Designing an antibody Fv against a MarR family regulator

The target is a MarR family transcriptional regulator from Streptomycetaceae, possibly a single domain of it.

Target sequence: MLIQASACFGMLYRLDLTKAAMELLSALIERQEPGGEVNASQAELGARVRLSRNSAKTAMSLLESRNLVLRPKDRKYRTYYLHPYVASYASQEDLEEAIEDAAERIEAGELPDITAPVYETAPPKRQSQPLRAVRAAG

Starting Fv, numbered sequentially along each chain: VH: QVQLVQSGAEVKKPGASVKVSCKASGYIFKDYSIHWVRQAPGQGLEWMGYINAKDGDTKYNEKFRGKATMTSDTSASTAYMELSSLRSDDTAVYYCARDMFTKYSLLYWGQGTTVTVSS VL: DIVMTQSPSTLSASVGDRVTITCKASQDVSNNLAWYQQKPGKAPKLLISDATKLMSGVPSRFSGSGSGTEFTLTISSLQPDDFATYFCQQVKSLPFTFGQGTKLEIK

Predicted complex (target, then binder):
């Protein structure tokens, strides 16, 4: 029986996630090994929640951009990792150790802090295209 | 409290070998790579290579292939770099440094080991 | 090998000045660029990862910008503790080369 870290689940609405991204996150959480390692393909995960190939790709990209899903720097490893704050653990002791370790890594700047989102005021849809002239005025 | 502690300064004659150690603490050793960086007196930093502590995989700057041999002992949380056939231009400070899980940027550094090669 | 060229090699400045140091890569490194500070007799300290991400514990007067081939480290208001040598490093392609360094001196 895995114990779910709940540190940031009450704050997920701040990350501007799509319905598809939330569904894909749920599939990742279901498939994880204790501690957040997920050894499944994007296609397998997308099919589980009935997403098209394009929707699964877009959803995964969004989860990565919000740091809910992490990738190892060495690309020969094709493993997804859930951020420690949304992973599941084999025991309460493992959860507490992982959360403490994650907090230290966030403080050091090594791990992103997903509890401090920068997306609260993002305009809908109008920013799908670059705003070149406005940005140059800086 | 991540810490990398390197072995002490060495004075060697040309032709000798030296093995520098880098003992890690405060983190899960196998999850990261240990890089080695050289700095000759009055000079800049030069990347030598890394060893992945999980599987022992090494990547060398070709300049140092054959000169440097990087190994690790996961049970001792220690990385090693051996320099062979020392010459006077091998005189430098040698640093070990640990990267990040998702990036190769060097977040934690050892204190450096001065290796002096003189006749 | 990707060559990293820093400019200037030496920079003299006074406390309170705004200082910029540039780093140019011979090939596109995207955002795979780190900035380090080194004081005499000490190991380097990572200031910035991914070209723009300030590390924890680094004063907010430090900032990084750029992507691709041209990068800038900026100190908005120089403090006495900031006199040191600064290095950039690309971490996109092996070997992970450093720039030659920029020595920031008190004027």

Every structure and binding outcome here is computed, and none has been measured.

The first trial is VH Y108D, in CDR-H3, where the tyrosine only grazes target A108 and E110. What happens to predicted binding is that it goes down. The variant cannot be placed reliably on the target, so there are no new contacts to read. One possible reason is that aspartate brings a negative charge close to the acidic target E110.

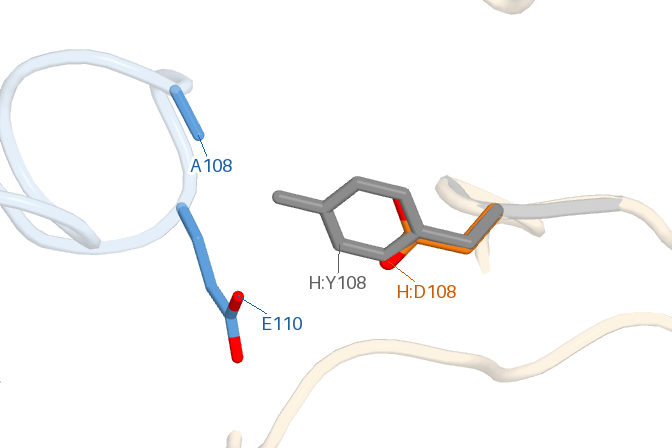
VH Y108D laid onto the parent pose beside target A108 and E110, with the old side chain gray, the new one orange and target residues blue. In every panel, a dashed line is a polar contact in that particular model; the discussion ignores those that don't recur across predictions.

Next is VH M100E, also in CDR-H3. The methionine rests against target E110, and its backbone hydrogen-bonds to target K73. The short version: much worse predicted binding. Again no dependable pose emerges. Replacing a neutral side chain with a carboxylate right beside a glutamate probably creates repulsion.

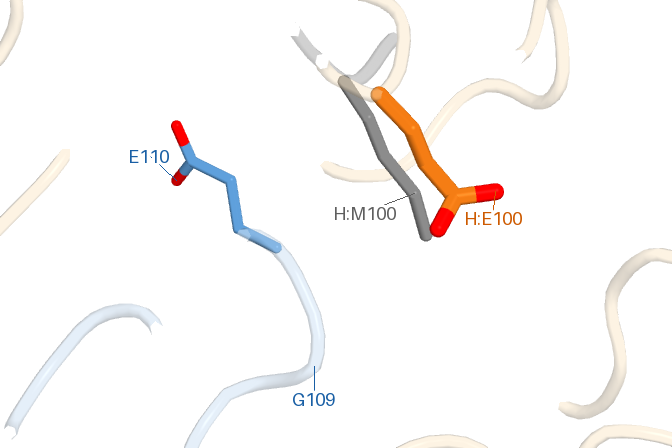
VH M100E with target G109 and E110.

VH Y32M changes a CDR-H1 tyrosine that lies against target E110 and hydrogen-bonds to it. The prediction is an improvement on the parent sequence, and the mutation is carried forward. Methionine gives up those contacts and only brushes target K73. Elsewhere, VH K54 gains a salt bridge with target E37, and VL K53 gains a hydrogen bond to the backbone of target G109. The benefit may be indirect, with a slimmer, more flexible side chain letting the Fv settle differently.

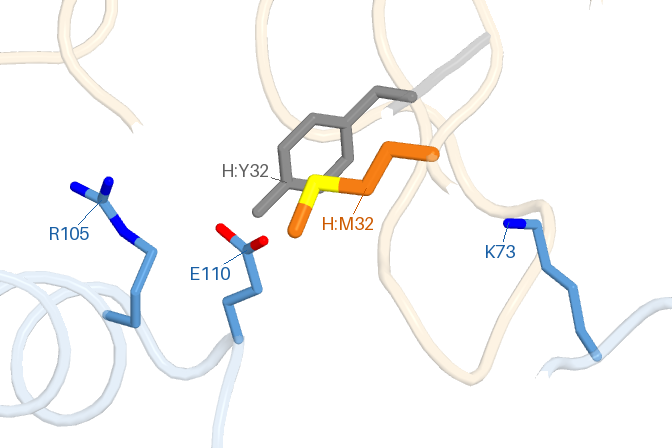
VH Y32M with target K73, R105 and E110.

On this new parent sequence, VH M100Y replaces the methionine that contacts target E110 and K73. Its modelled effect on binding is a probable impairment. Tyrosine keeps both contacts, but neighboring VH F101 loses its backbone-to-backbone hydrogen bond with target K73. The bulky ring may displace the loop enough to spoil that bond.

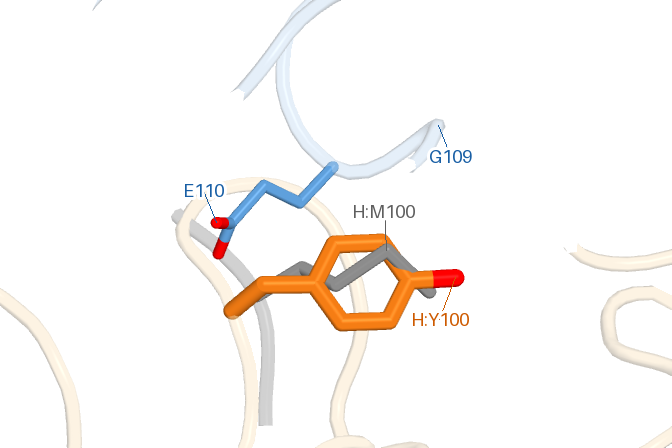
VH M100Y with target G109 and E110.

VH M100K puts a positive charge in place of the same methionine, next to target E110. What happens to modelled binding is that it falls. Lysine preserves the methionine's contacts but forms no salt bridge, and two hydrogen bonds disappear: VH F101 to target K73, and VL K53 to target G109. With glutamate, tyrosine and lysine all faring worse, the position seems to suit a neutral, flexible side chain.

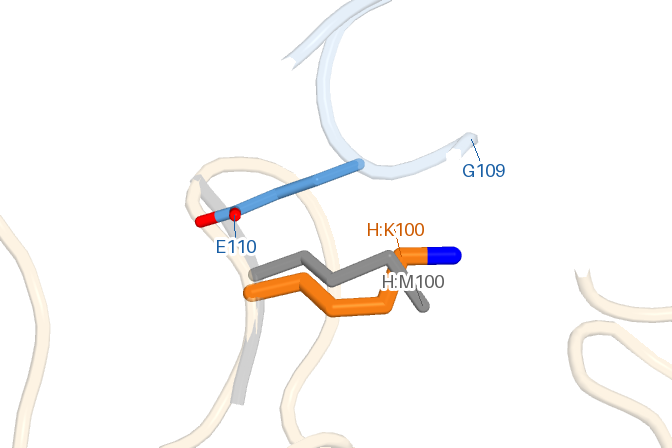
VH M100K with target G109 and E110.

VH L107F enlarges a CDR-H3 leucine that sits against target E110. In short, binding is expected to be worse. Phenylalanine still touches target E110 and reaches target A108 as well, so the contacts do not explain the decline. Touching more of the target need not mean fitting it better.

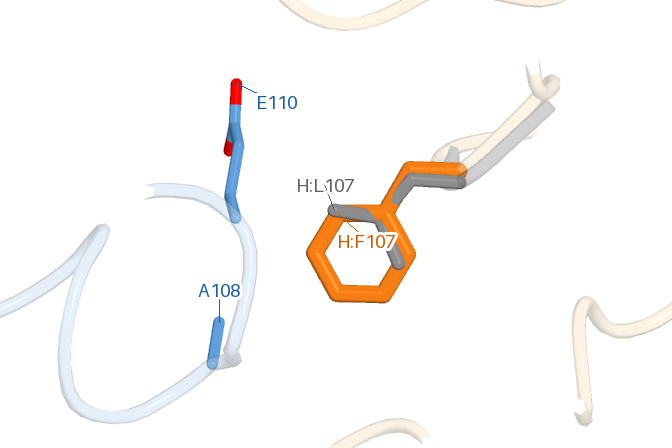
VH L107F with target A108 and E110.

VH F29W alters a CDR-H1 phenylalanine with no consistent target contact. The computed result is a regression from the parent sequence. Tryptophan reaches target P84, and VH Y108 gains a hydrogen bond to target E110, while VL K53 loses its bond to target G109. This phenylalanine commonly supports the loop from inside an antibody, so a larger ring may distort CDR-H1.

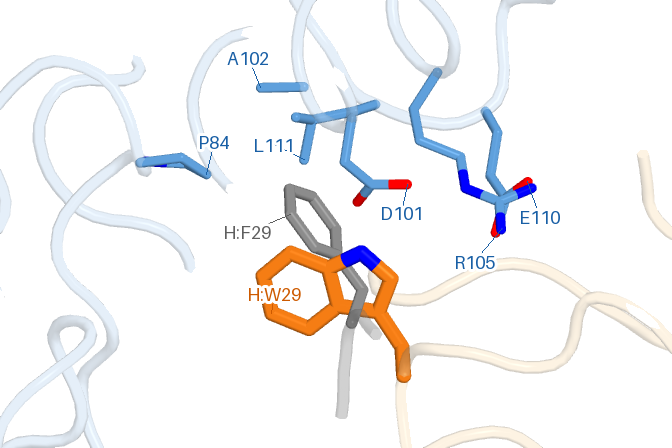
VH F29W with target P84, D101, A102, R105, E110 and L111.

VH D31L replaces a CDR-H1 aspartate in light contact with target Y81. Against this target, it is predicted to impair binding. Leucine makes only a glancing contact with target R105. It may be a poor trade to place a hydrophobic group where so little of it can be buried.

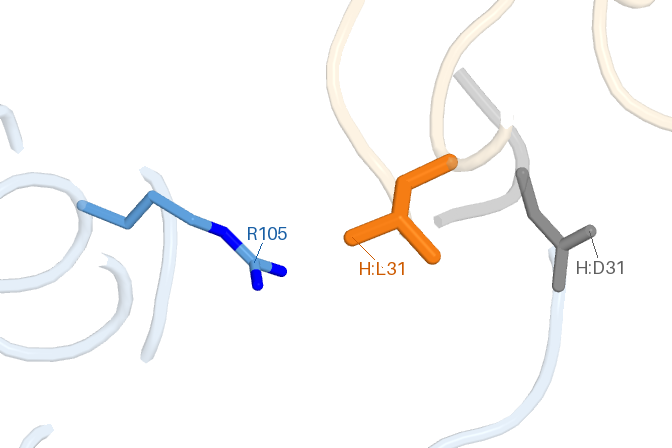
VH D31L near target R105, with the old binder laid onto the new pose.

The next trial combines VH I28T + M32Y + A53L. In CDR-H1, the isoleucine skims target D101 and the methionine skims target K73, while the CDR-H2 alanine has no stable contact. What happens to expected binding is that it drops. The restored tyrosine recovers its packing and hydrogen bond with target E110, and neither the threonine nor the leucine engages the target steadily. Undoing VH Y32M plausibly contributes, but this trial cannot separate the three effects.

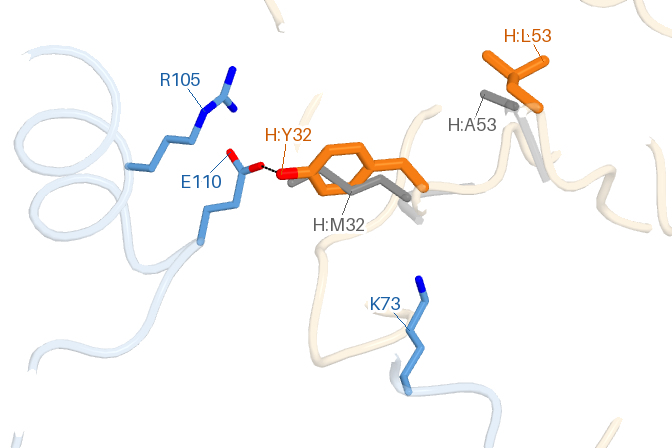
VH M32Y + A53L with target K73, R105 and E110.

VH D31V + F101Y + K103D spans CDR-H1 and CDR-H3. The aspartate and lysine lightly touch target Y81 and K73, respectively. The phenylalanine nestles against target L70, P72 and Y81 and shares a backbone hydrogen bond with target K73. The short version for this combination: binding is predicted to be far weaker. No trustworthy pose is found. A hydroxyl added at a largely hydrophobic patch could be costly, as could the charge reversal, but no single mutation can be blamed.

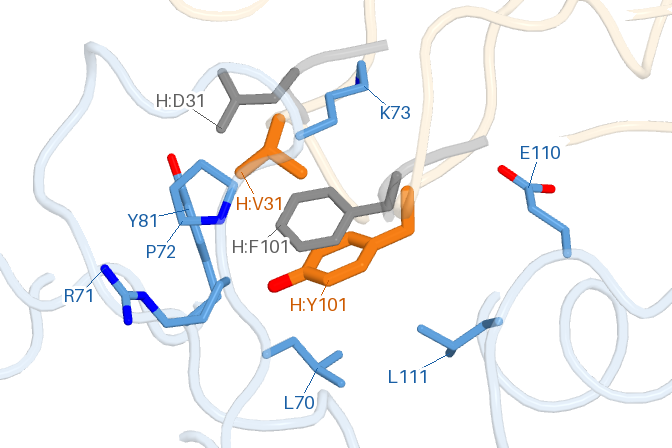
VH D31V + F101Y with target L70, R71, P72, K73, Y81, E110 and L111.

VH F101M changes only that phenylalanine, on the patch formed by target L70, P72 and Y81. For predicted binding it is a probable wash, and the parent sequence stays. Methionine retains target L70, Y81 and the backbone bond to K73, though it no longer packs against P72. The backbone of VH Q1 gains a hydrogen bond to target E104, while VL K53 loses its bond to target G109. Hydrophobic character seems to matter more here than an aromatic ring.

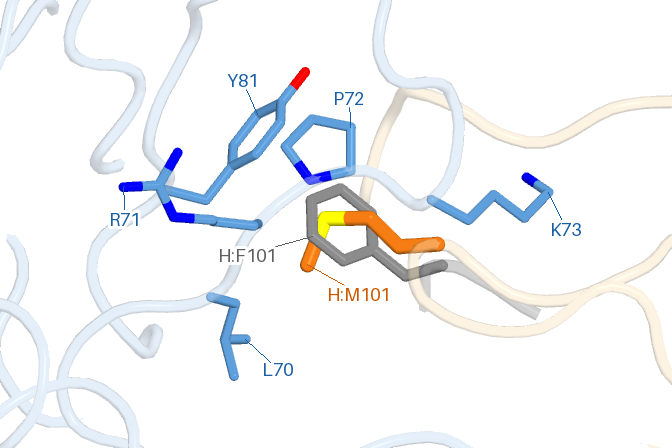
VH F101M with target L70, R71, P72, K73 and Y81.

VL S56G, in CDR-L2, removes a serine that hydrogen-bonds to the backbone of target E107 and leans on target A108. What happens to predicted binding is that it goes up, and the mutation joins VH Y32M in the parent sequence. Glycine makes a backbone-to-backbone hydrogen bond with target A108. Its small size and conformational freedom probably let the loop approach the end of this target helix more closely.

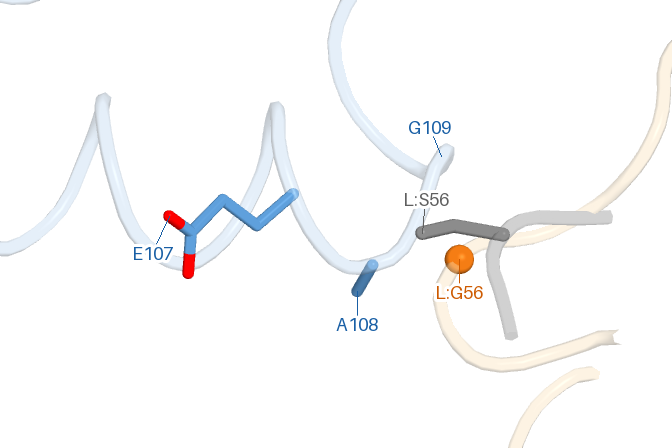
VL S56G with target E107, A108 and G109.

VH Y50R + VL N32E + VL F96L changes CDR-H2, CDR-L1 and CDR-L3, at positions with no persistent target contact. In brief, binding is expected to be better, and all three mutations are carried forward. VH R50 packs against target D74 and forms a salt bridge with it, VL E32 forms one with target K73, and VL L96 has no steady contact. VH Y104 gains a hydrogen bond to target D74, as does the VL K92 backbone to target K73. VH D57 no longer sits close to the like-charged target D74, although VH N52 and D55 lose their hydrogen bonds to target Y77. Matching two adjacent target charges is a plausible explanation, but the credit belongs to the set.

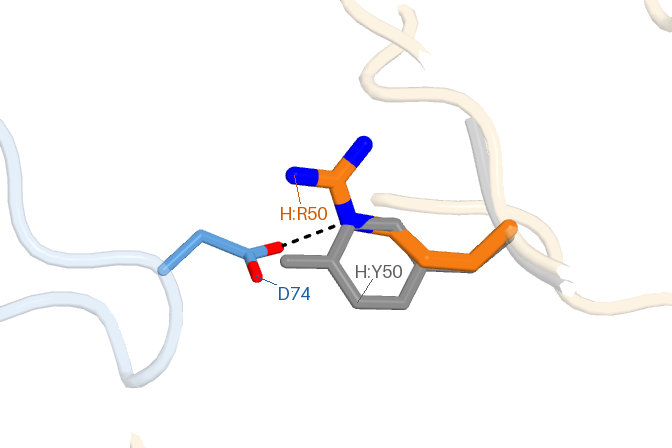
VH Y50R beside target D74, with the old binder laid onto the new pose.

VH Y104D replaces the CDR-H3 tyrosine that now lies across target K73 and D74 and hydrogen-bonds to the latter. The prediction is a step back from the parent sequence. Aspartate keeps only the packing against target K73. VH N52 and D55 regain their bonds to target Y77, but VH D55 loses its salt bridge with target K76, and VL K92 its bond to target K73. A short acid probably cannot cover both residues, and it may repel target D74.

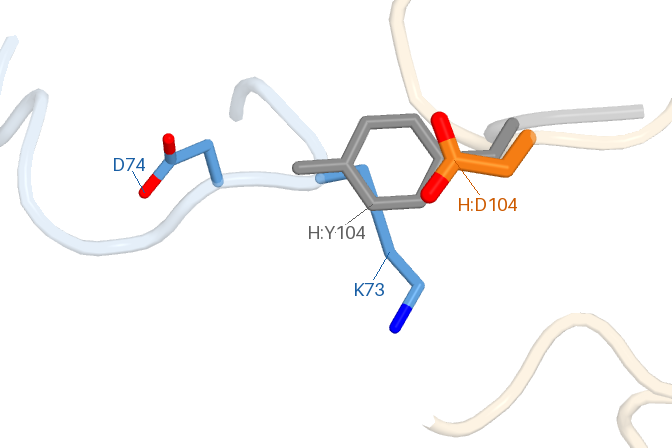
VH Y104D with target K73 and D74.

VH Y104P + VH Y108R + VL E32D changes that same tyrosine on target K73 and D74, the tyrosine grazing target A108 and E110, and the glutamate paired with target K73. The predicted result is a severe impairment of binding. Proline contacts only target K73, arginine just brushes target A108, and the shorter aspartate loses the salt bridge. VH D99 and M100 regain contacts with target K73, while VL K92 loses its own. Lost reach and a constrained loop may both contribute, though the effects are not isolated.

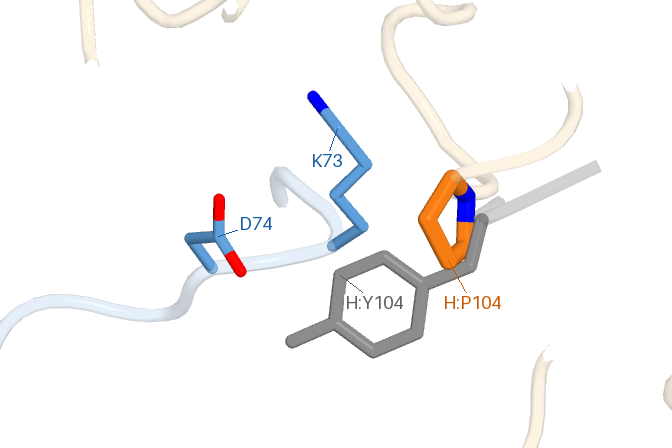
VH Y104P with target K73 and D74.

The best design overall carries VH Y32M + VH Y50R + VL N32E + VL S56G + VL F96L. It is predicted to bind far better than the start, and its interface is modelled with confidence.

Final sequence: VH: QVQLVQSGAEVKKPGASVKVSCKASGYIFKDMSIHWVRQAPGQGLEWMGRINAKDGDTKYNEKFRGKATMTSDTSASTAYMELSSLRSDDTAVYYCARDMFTKYSLLYWGQGTTVTVSS VL: DIVMTQSPSTLSASVGDRVTITCKASQDVSNELAWYQQKPGKAPKLLISDATKLMGGVPSRFSGSGSGTEFTLTISSLQPDDFATYFCQQVKSLPLTFGQGTKLEIK

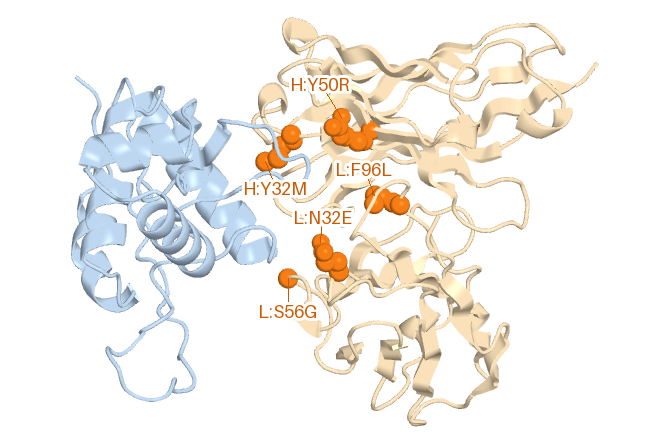
The whole final complex, with the target pale blue, the binder pale orange and side chains that differ from the start as orange spheres.

The predictions favor a binder that complements the charged target loop at K73, D74 and K76. That means glutamate at VL 32, arginine at VH 50 and aspartate at VH 55, with tyrosine at VH 104 covering target K73 and D74. Nearby, they favor a hydrophobic side chain at VH 101, phenylalanine or methionine, that rests on target Y81 while its backbone bonds to target K73. VH K54 adds a salt bridge with target E37.

Around target A108 to E110, the favored design pairs VH R98 with the glutamate and packs VH M100 and L107 against it. Glycine suits VL 56, and methionine is preferred to tyrosine at VH 32 despite making less direct contact. The predictions discourage acids at VH 100, 104 and 108, lysine at VH 100, leucine at VH 31, and bulkier aromatic side chains at VH 29, 100 and 107.